# Side-chain replacements in a minibinder against a BRCT domain of PAX-interacting protein 1

The site on this BRCT domain of mouse PAX-interacting protein 1 poses a problem of mixed chemistry. Lysines, arginines and aspartates lie among polar loops, a tyrosine and exposed leucines. A binder has to cover the nonpolar surface while finding partners for the charged and hydrogen-bonding groups that it takes out of water.

Target sequence: PGGKPCSQHIISVTGFVDNDRDDLKLMAYLAGAKYTGYLCRSNTVLICKEPSGLKYEKAKEWRIPCVNAQWLGDILLGNFEALRQVQYS

Starting design, a helical minibinder of 89 residues: SPARAARIAELKRQVDDLGVRIMEIADKQGLLTKRTKDIFAQIFDRVMDSDDPLAAMRNLVAERSKKEKRERAKRMLRIMSREVRKAMQ

Folding the sequences together gives this model.
Amino acid sequence: PGGKPCSQHIISVTGFVDNDRDDLKLMAYLAGAKYTGYLCRSNTVLICKEPSGLKYEKAKEWRIPCVNAQWLGDILLGNFEALRQVQYS
Amino acid sequence: SPARAARIAELKRQVDDLGVRIMEIADKQGLLTKRTKDIFAQIFDRVMDSDDPLAAMRNLVAERSKKEKRERAKRMLRIMSREVRKAMQ
Repeated sequence: PGGKPCSQHIISVTGFVDNDRDDLKLMAYLAGAKYTGYLCRSNTVLICKEPSGLKYEKAKEWRIPCVNAQWLGDILLGNFEALRQVQYS
Repeated sequence: SPARAARIAELKRQVDDLGVRIMEIADKQGLLTKRTKDIFAQIFDRVMDSDDPLAAMRNLVAERSKKEKRERAKRMLRIMSREVRKAMQ
């Protein structure tokens, strides 16, 4: 796809604060994704520090794939097999 | 200090959960539009950059409410105000 591996993704995160949260926002942008601080049904992936918390539970309820931060890091390093991985289904 | 940082991180985890509750309530009331999502996102992003995120949310919601004229956005802001007050009690 046209050089942006996450262009169809709307990413939210949970469990990250301060610099870690800011880094994930930048990484999402660099991968071509949209980013929201909130989670709603239109989000396509949730990046979780831990598989816990209300945001995580809602993502599972809405069948939004839950992944760790390494998922996004791997994609930015060119490991596009990560796009098919789900760590917290 | 490490203790202060841990306290702030825990508060931000609580606010992350609060955001999920607000979005769920708004969704059930049919209040989620591009504008209301944008209002929430702008406030939430600033809240998560604050060392006192509950107070930041209360203050930002109050300030935004003073100038808001549109009915759905006013209802969204009232939900946010109520939920943050409950969390601060």

All structures and binding outcomes here are computer predictions, not measurements. Each round applies replacements to the working design, the best so far, and is compared with it. Residues belong to the binder unless marked as the target's.

The starting design binds in the model through its first two helices. Helix 1 runs past target T14, L54, K55 and K58, while helix 2 covers target G37 and Y38 and reaches target R21.

## Round 1

D16S/D45S sharply reduces predicted binding. D16 hydrogen-bonds to target T14 and forms a salt bridge with target K55, and D45 pairs with target R21. Serine is shorter and uncharged, so lost charge pairing is a likely cause, though the variant has no reliable pose to inspect.

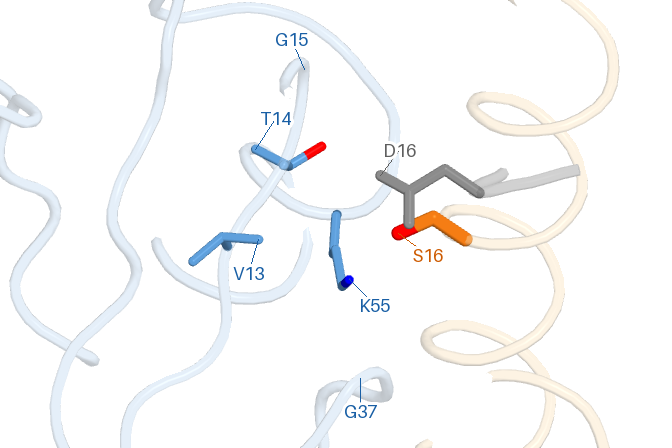
D16S laid onto the earlier pose near target T14 and K55, with the old side chain gray, the new one orange and target residues blue. These views use one predicted model apiece and draw its polar contacts as dashes; some don't hold up in repeat predictions, and the text doesn't count them.

## Round 2

E24R/K37R scores far below the working design. E24 forms a salt bridge with target K58, and K37 lies against target Y38. The model cannot place the variant with confidence. Arginine at 24 would turn attraction into repulsion, but the milder change at 37 may also contribute.

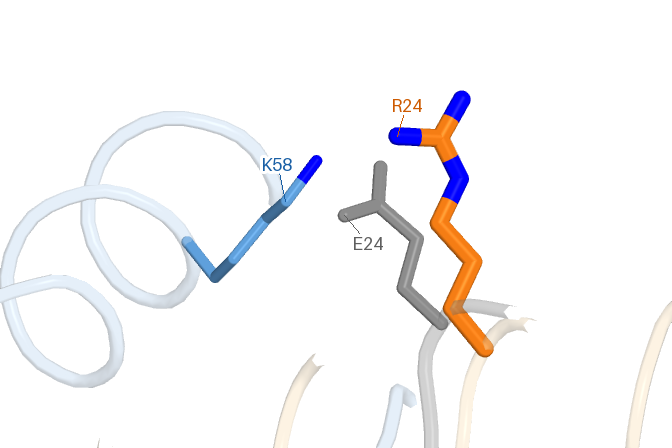
E24R beside target K58.

## Round 3

With R13Q/D16E, predicted binding is improved. Position 13, in helix 1, has no lasting target contact before or after. E16 keeps the hydrogen bond to target T14 and now packs against that residue, while still touching target K55 without the salt bridge. Elsewhere, K37 gains a hydrogen bond to target S42, E24 nears the like-charged target E61, and D45 and K12 lose contacts with target R21 and V17, respectively.

Glutamate's extra methylene may seat the carboxylate better, although neither replacement is tested alone. Both are carried forward.

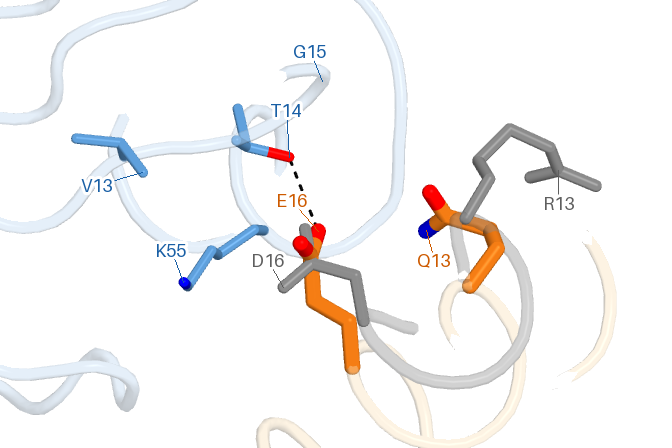
D16E and R13Q, with target V13, T14, G15 and K55.

## Round 4

V47A/S65A leaves predicted binding essentially unchanged. Neither position 47 in helix 2 nor position 65 in a loop holds a contact with the target, with either side chain. The pair is not retained.

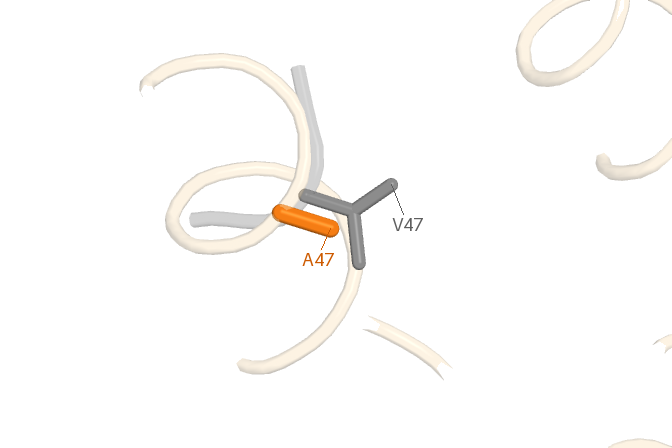
V47A, with no target residue near enough to be drawn.

## Round 5

K12A/K37S/F40K/A41I is predicted to be very harmful. K12 only grazes target D18, but K37, F40 and A41 together enclose target Y38. No dependable pose emerges. Shortening one of these side chains, charging another and enlarging the third probably spoils the fit around the tyrosine ring.

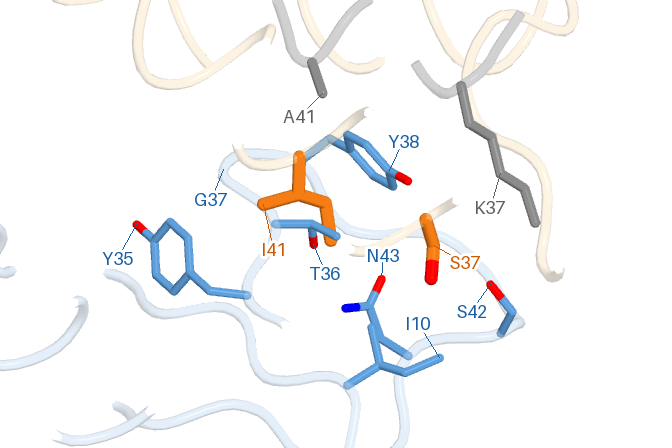
A41I and K37S laid onto the earlier pose, near target G37, Y38 and S42.

## Round 6

The modelled interaction gets much weaker with V20I/E24L/F40T/M48Q. The binder shifts: I20 touches target L39, L54 and K55, where valine touched target L54, K55 and K58. L24 lies against target W62, giving up the salt bridge to target K58. T40 and Q48 still reach target Y38 and R21, respectively. The new nonpolar contacts apparently cannot make up for the lost charge pair and aromatic ring.

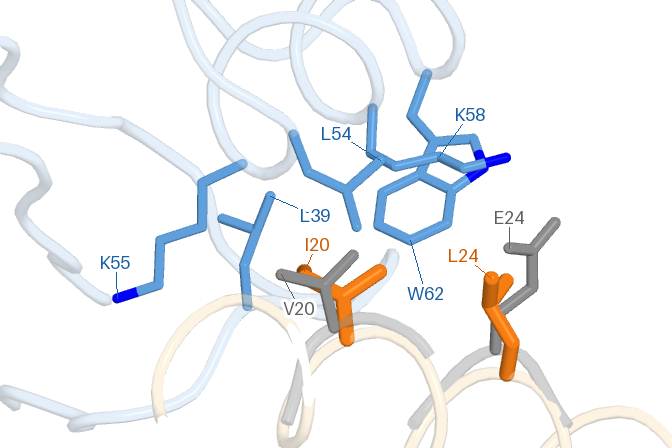
V20I and E24L among target L39, L54, K55, K58 and W62.

## Round 7

V20D/M23Y/D45R/A55P greatly reduces predicted binding. The variant's position is uncertain, and there are several possible causes. Aspartate puts a charge where V20 packs against target L54, tyrosine adds bulk where M23 meets target Y38, and R45, replacing an aspartate that skims target G37, brings positive charge toward target R21. Proline may disturb helix 3, away from the interface.

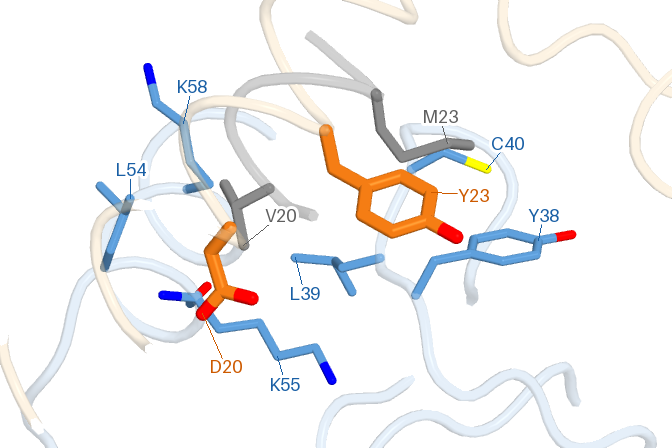
V20D and M23Y laid onto the earlier pose, near target Y38, L54, K55 and K58.

## Round 8

E16T/R21G falls far below the working design in predicted binding. T16 touches target K55 but loses the hydrogen bond to target T14, and G21 gives up a light contact with target L54. The pose moves, and E24 no longer packs against target K58. Threonine may be too short for the polar contact, and glycine may loosen helix 1.

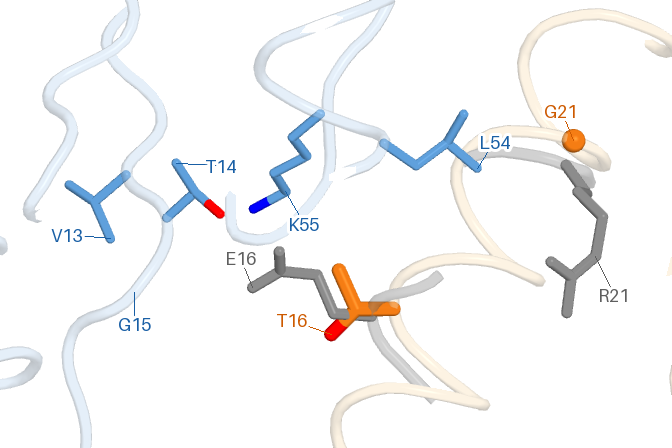
E16T and R21G, with target T14, L54 and K55.

## Round 9

For M23F/E24D/K37M/K86I, the modelled interaction is much weaker. F23 keeps target Y38 and adds target C40, D24 preserves the salt bridge to target K58, and E16 gains one to target K55. Position 86 stays off the interface. The clearest loss is at 37, where methionine only brushes target Y38 and C40 and lacks lysine's hydrogen bond to target S42. The contacts do not fully explain so large a drop.

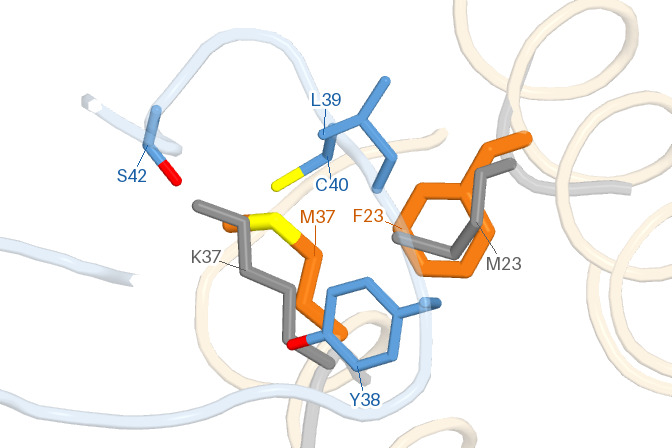
M23F and K37M near target Y38, C40 and S42.

## Round 10

Predicted binding drops steeply with E16F/E24K/D27E/K37E. No trustworthy pose results. Phenylalanine cannot reproduce E16's hydrogen bond to target T14, K24 would face target K58 with like charge, and E37 reverses the charge beside target Y38. D27E conserves the acid that pairs with target R41 and seems the least disruptive.

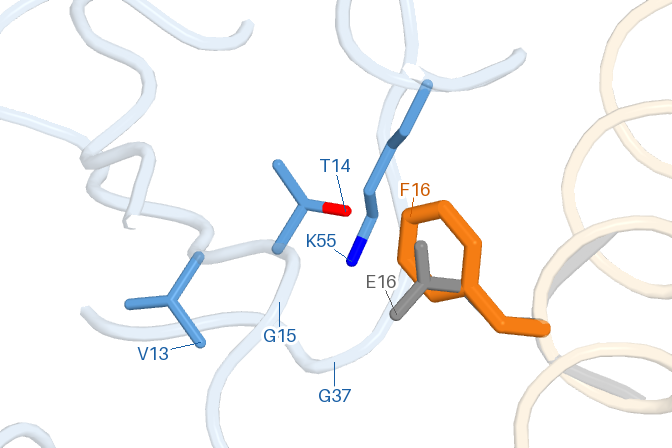
E16F laid onto the earlier pose, near target T14, G15 and K55.

## Round 11

K37I/A41E is predicted to be strongly harmful. Both new side chains touch target Y38, and E41 adds a hydrogen bond to the backbone of target G37, while the bond from position 37 to target S42 disappears. In helix 1, K12 and E16 gain contacts with target V17 and G15, but V20 and E24 stop packing against target K58. Extra bulk at 41 may ease the binder away from that lysine.

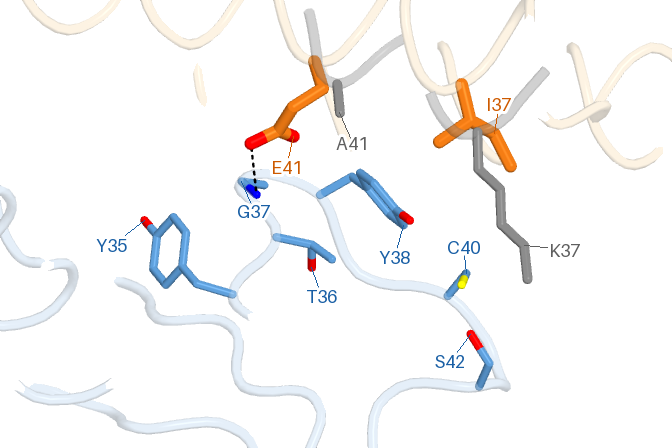
A41E and K37I beside target G37, Y38 and S42.

## Round 12

K12R/V20L/K37Y/D49M scores far lower than the working design. K12 and D49 have little or no target contact at this stage, whereas V20 sits against target L54, K55 and K58, and K37 against target Y38. Larger side chains at 20 and 37 may crowd the interface, but the pose is too uncertain to confirm this.

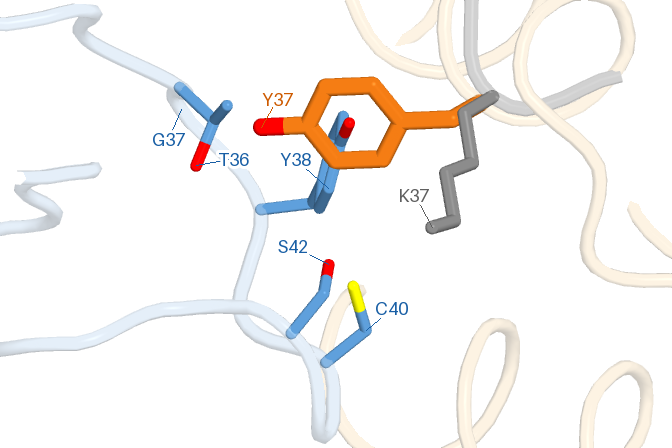
K37Y laid onto the earlier pose, near target Y38, C40 and S42.

## Round 13

The modelled interaction gets stronger with D27E/I39V/A41G/S81R. E27 keeps the salt bridge to target R41, G41 touches target Y38 more lightly than alanine did, and positions 39 and 81 make no lasting target contact. E16 gains a hydrogen bond to the backbone of target G15, D45 regains target R21, and K12 regains target V17. E24 moves clear of target E61, while E16 loses target K55 and K37 loses target S42.

A longer acid at 27 and more room at 41 may let the helices settle better, though no single replacement can be credited. All four enter the working design.

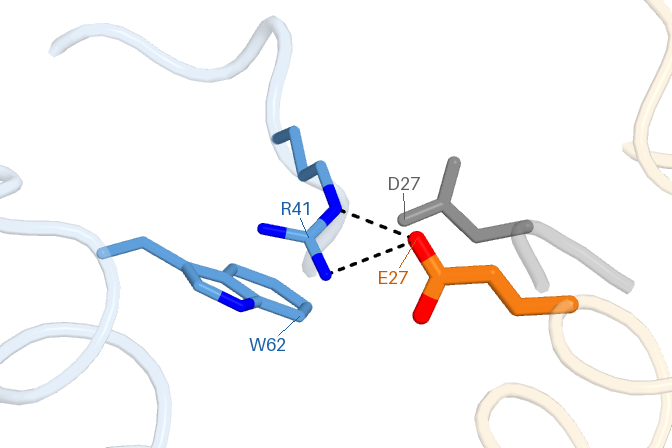
D27E with target R41 and W62.

## Round 14

F44I/A55T reduces predicted binding by a wide margin. F44 rests on target G37, and isoleucine touches both that residue and target Y38. Position 55 remains off the interface. E16 recovers target K55 but loses target G15, and K12 loses target V17 and D18. A flat ring may cover the glycine better than a branched side chain, although an effect of threonine on helix 3 is not excluded.

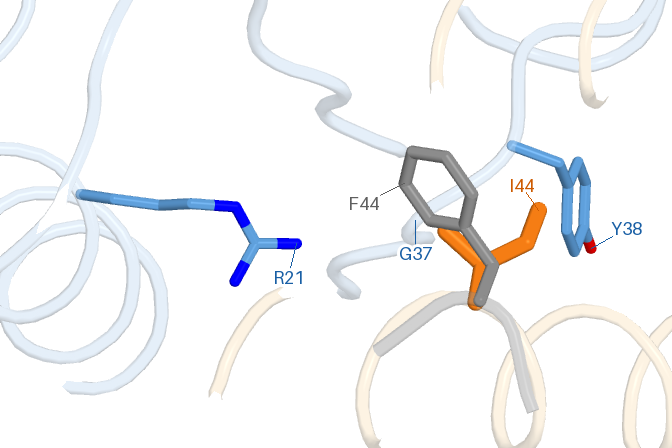
F44I near target R21, G37 and Y38.

## Round 15

V47A/E71P is predicted to be harmless, with no clear gain. Neither position engages the target before or after. E16 picks up target K55, while K37 loses target C40 and D49 loses a salt bridge to target K25, suggesting that those contacts are dispensable. The working design stays as it is.

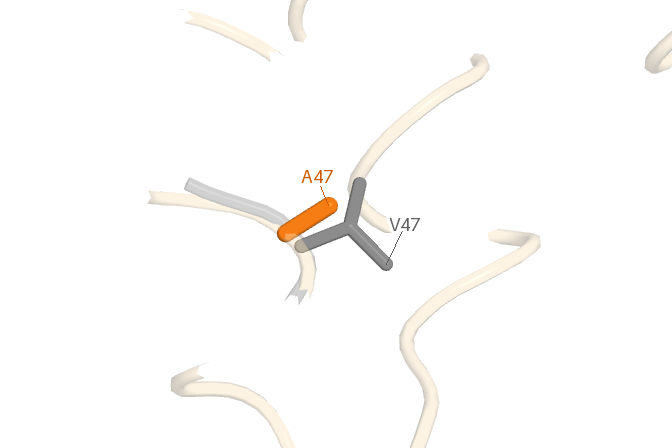
V47A, shown without target residues because none lies close enough.

## Round 16

Under E16R/F44Y, predicted binding is greatly reduced. The model finds no convincing placement. Arginine replaces the carboxylate that accepts hydrogen bonds at target T14 and G15, and tyrosine adds a hydroxyl to the ring over target G37. Either could be responsible.

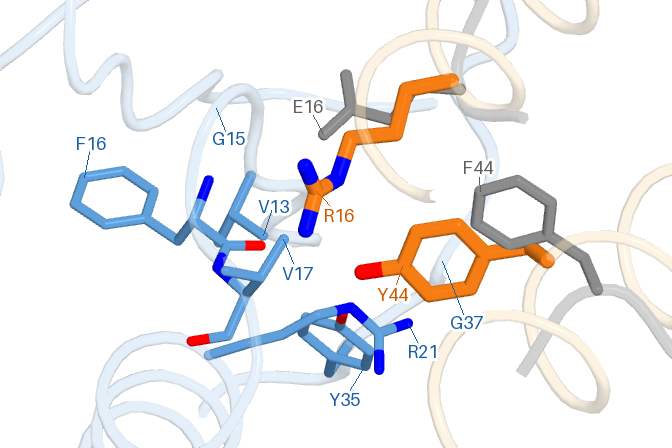
E16R and F44Y laid onto the earlier pose, near target G15, R21 and G37.

## Round 17

K12L/E27L/K37L/M48V makes the modelled interaction far weaker. The leucines remove the charges that pair K12 with target D18 and E27 with target R41, and shorten K37's reach along target Y38 and C40. Valine is also shorter than M48, which lies against target R21. No reliable pose remains, and added hydrophobicity seems a poor substitute for charge and reach.

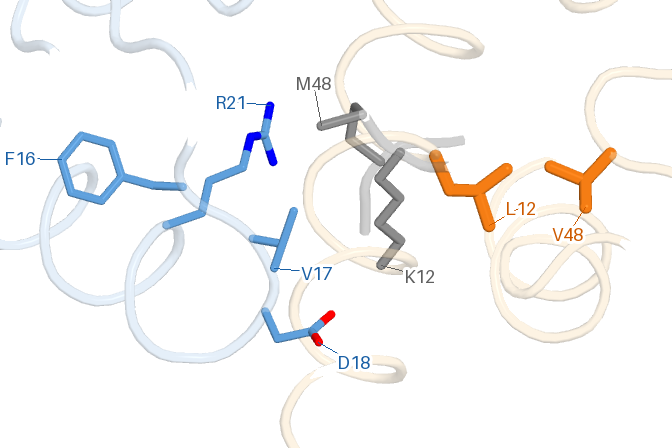
K12L and M48V laid onto the earlier pose, near target V17, D18 and R21.

## Round 18

E16D/D17E/E27Q/D45N scores far below the working design. D16 bonds to target T14 and pairs with target K55, but lacks the bond to target G15. E17 touches target L54 as aspartate did. Q27 contacts target R41 without a salt bridge, and N45 loses target R21 and merely skims target G37. Amides keep the shape of the acids but not their charge, which may outweigh new packing by A9 and M23 on target V17 and C40, respectively.

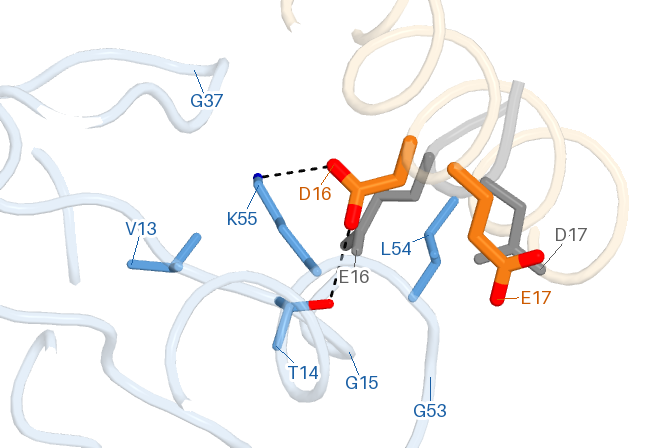
E16D and D17E, with target T14, G15, L54 and K55.

## Round 19

A9F/E16Q/R21L/K37I is predicted to do great harm. Phenylalanine adds bulk where A9 just reaches target V17, and glutamine neutralizes the acid at target T14 and G15. L21 and I37 shorten side chains that rest on target L54 and Y38, respectively. Without a well-defined pose, these effects cannot be separated.

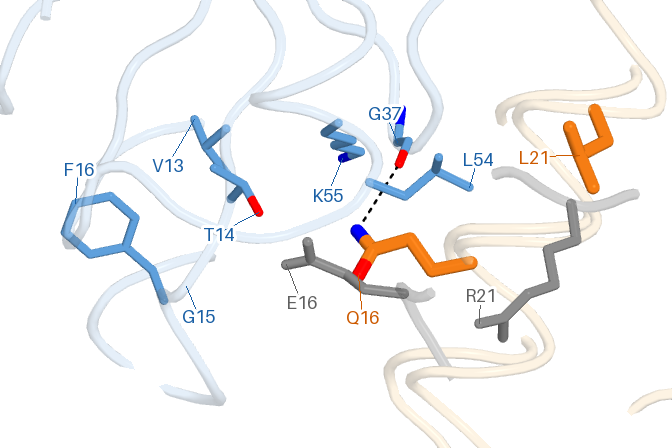
E16Q and R21L laid onto the earlier pose, near target T14, G15 and L54.

## The final design

The best design is that of round 13, carrying R13Q/D16E/D27E/I39V/A41G/S81R relative to the start. Its predicted binding is improved over the starting design, and its interface is modelled with confidence.

Final sequence: SPARAARIAELKQQVEDLGVRIMEIAEKQGLLTKRTKDVFGQIFDRVMDSDDPLAAMRNLVAERSKKEKRERAKRMLRIMRREVRKAMQ

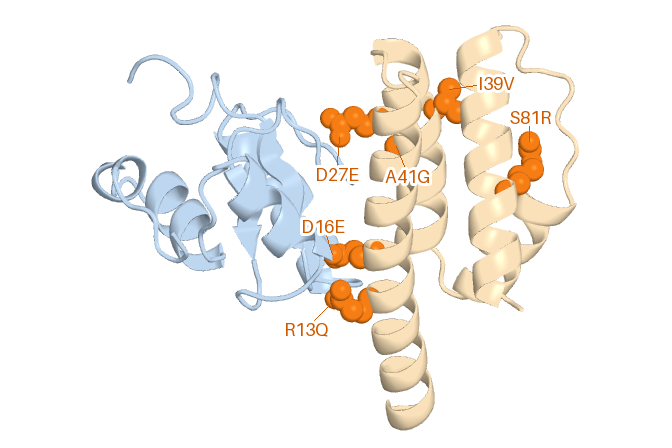
The final complex, with the target pale blue, the binder pale orange and side chains that differ from the start as orange spheres.

## What the predictions favor

Because replacements come in groups, preferences at single positions are inferences. The predictions favor acids facing the target's polar and basic groups: glutamate at 16 for target T14 and G15, glutamate at 24 and 27 for target K58 and R41, and aspartate at 45 for target R21. K12 supplies the opposite charge to target D18.

Between these charges, they favor a compact valine at 20 against target L54 and K55, with M23, K37 and F40 around target Y38. Position 41 suits a very small residue, position 44 a phenylalanine over target G37, and position 48 a methionine along target R21. Away from the interface, the replacements tried at 47, 65 and 71 are tolerated.

The changes to avoid are neutralizing or reversing the interface acids, replacing K37, and adding bulk at 20 or 41. Every variant containing one of these has much weaker predicted binding, even when it makes new contacts.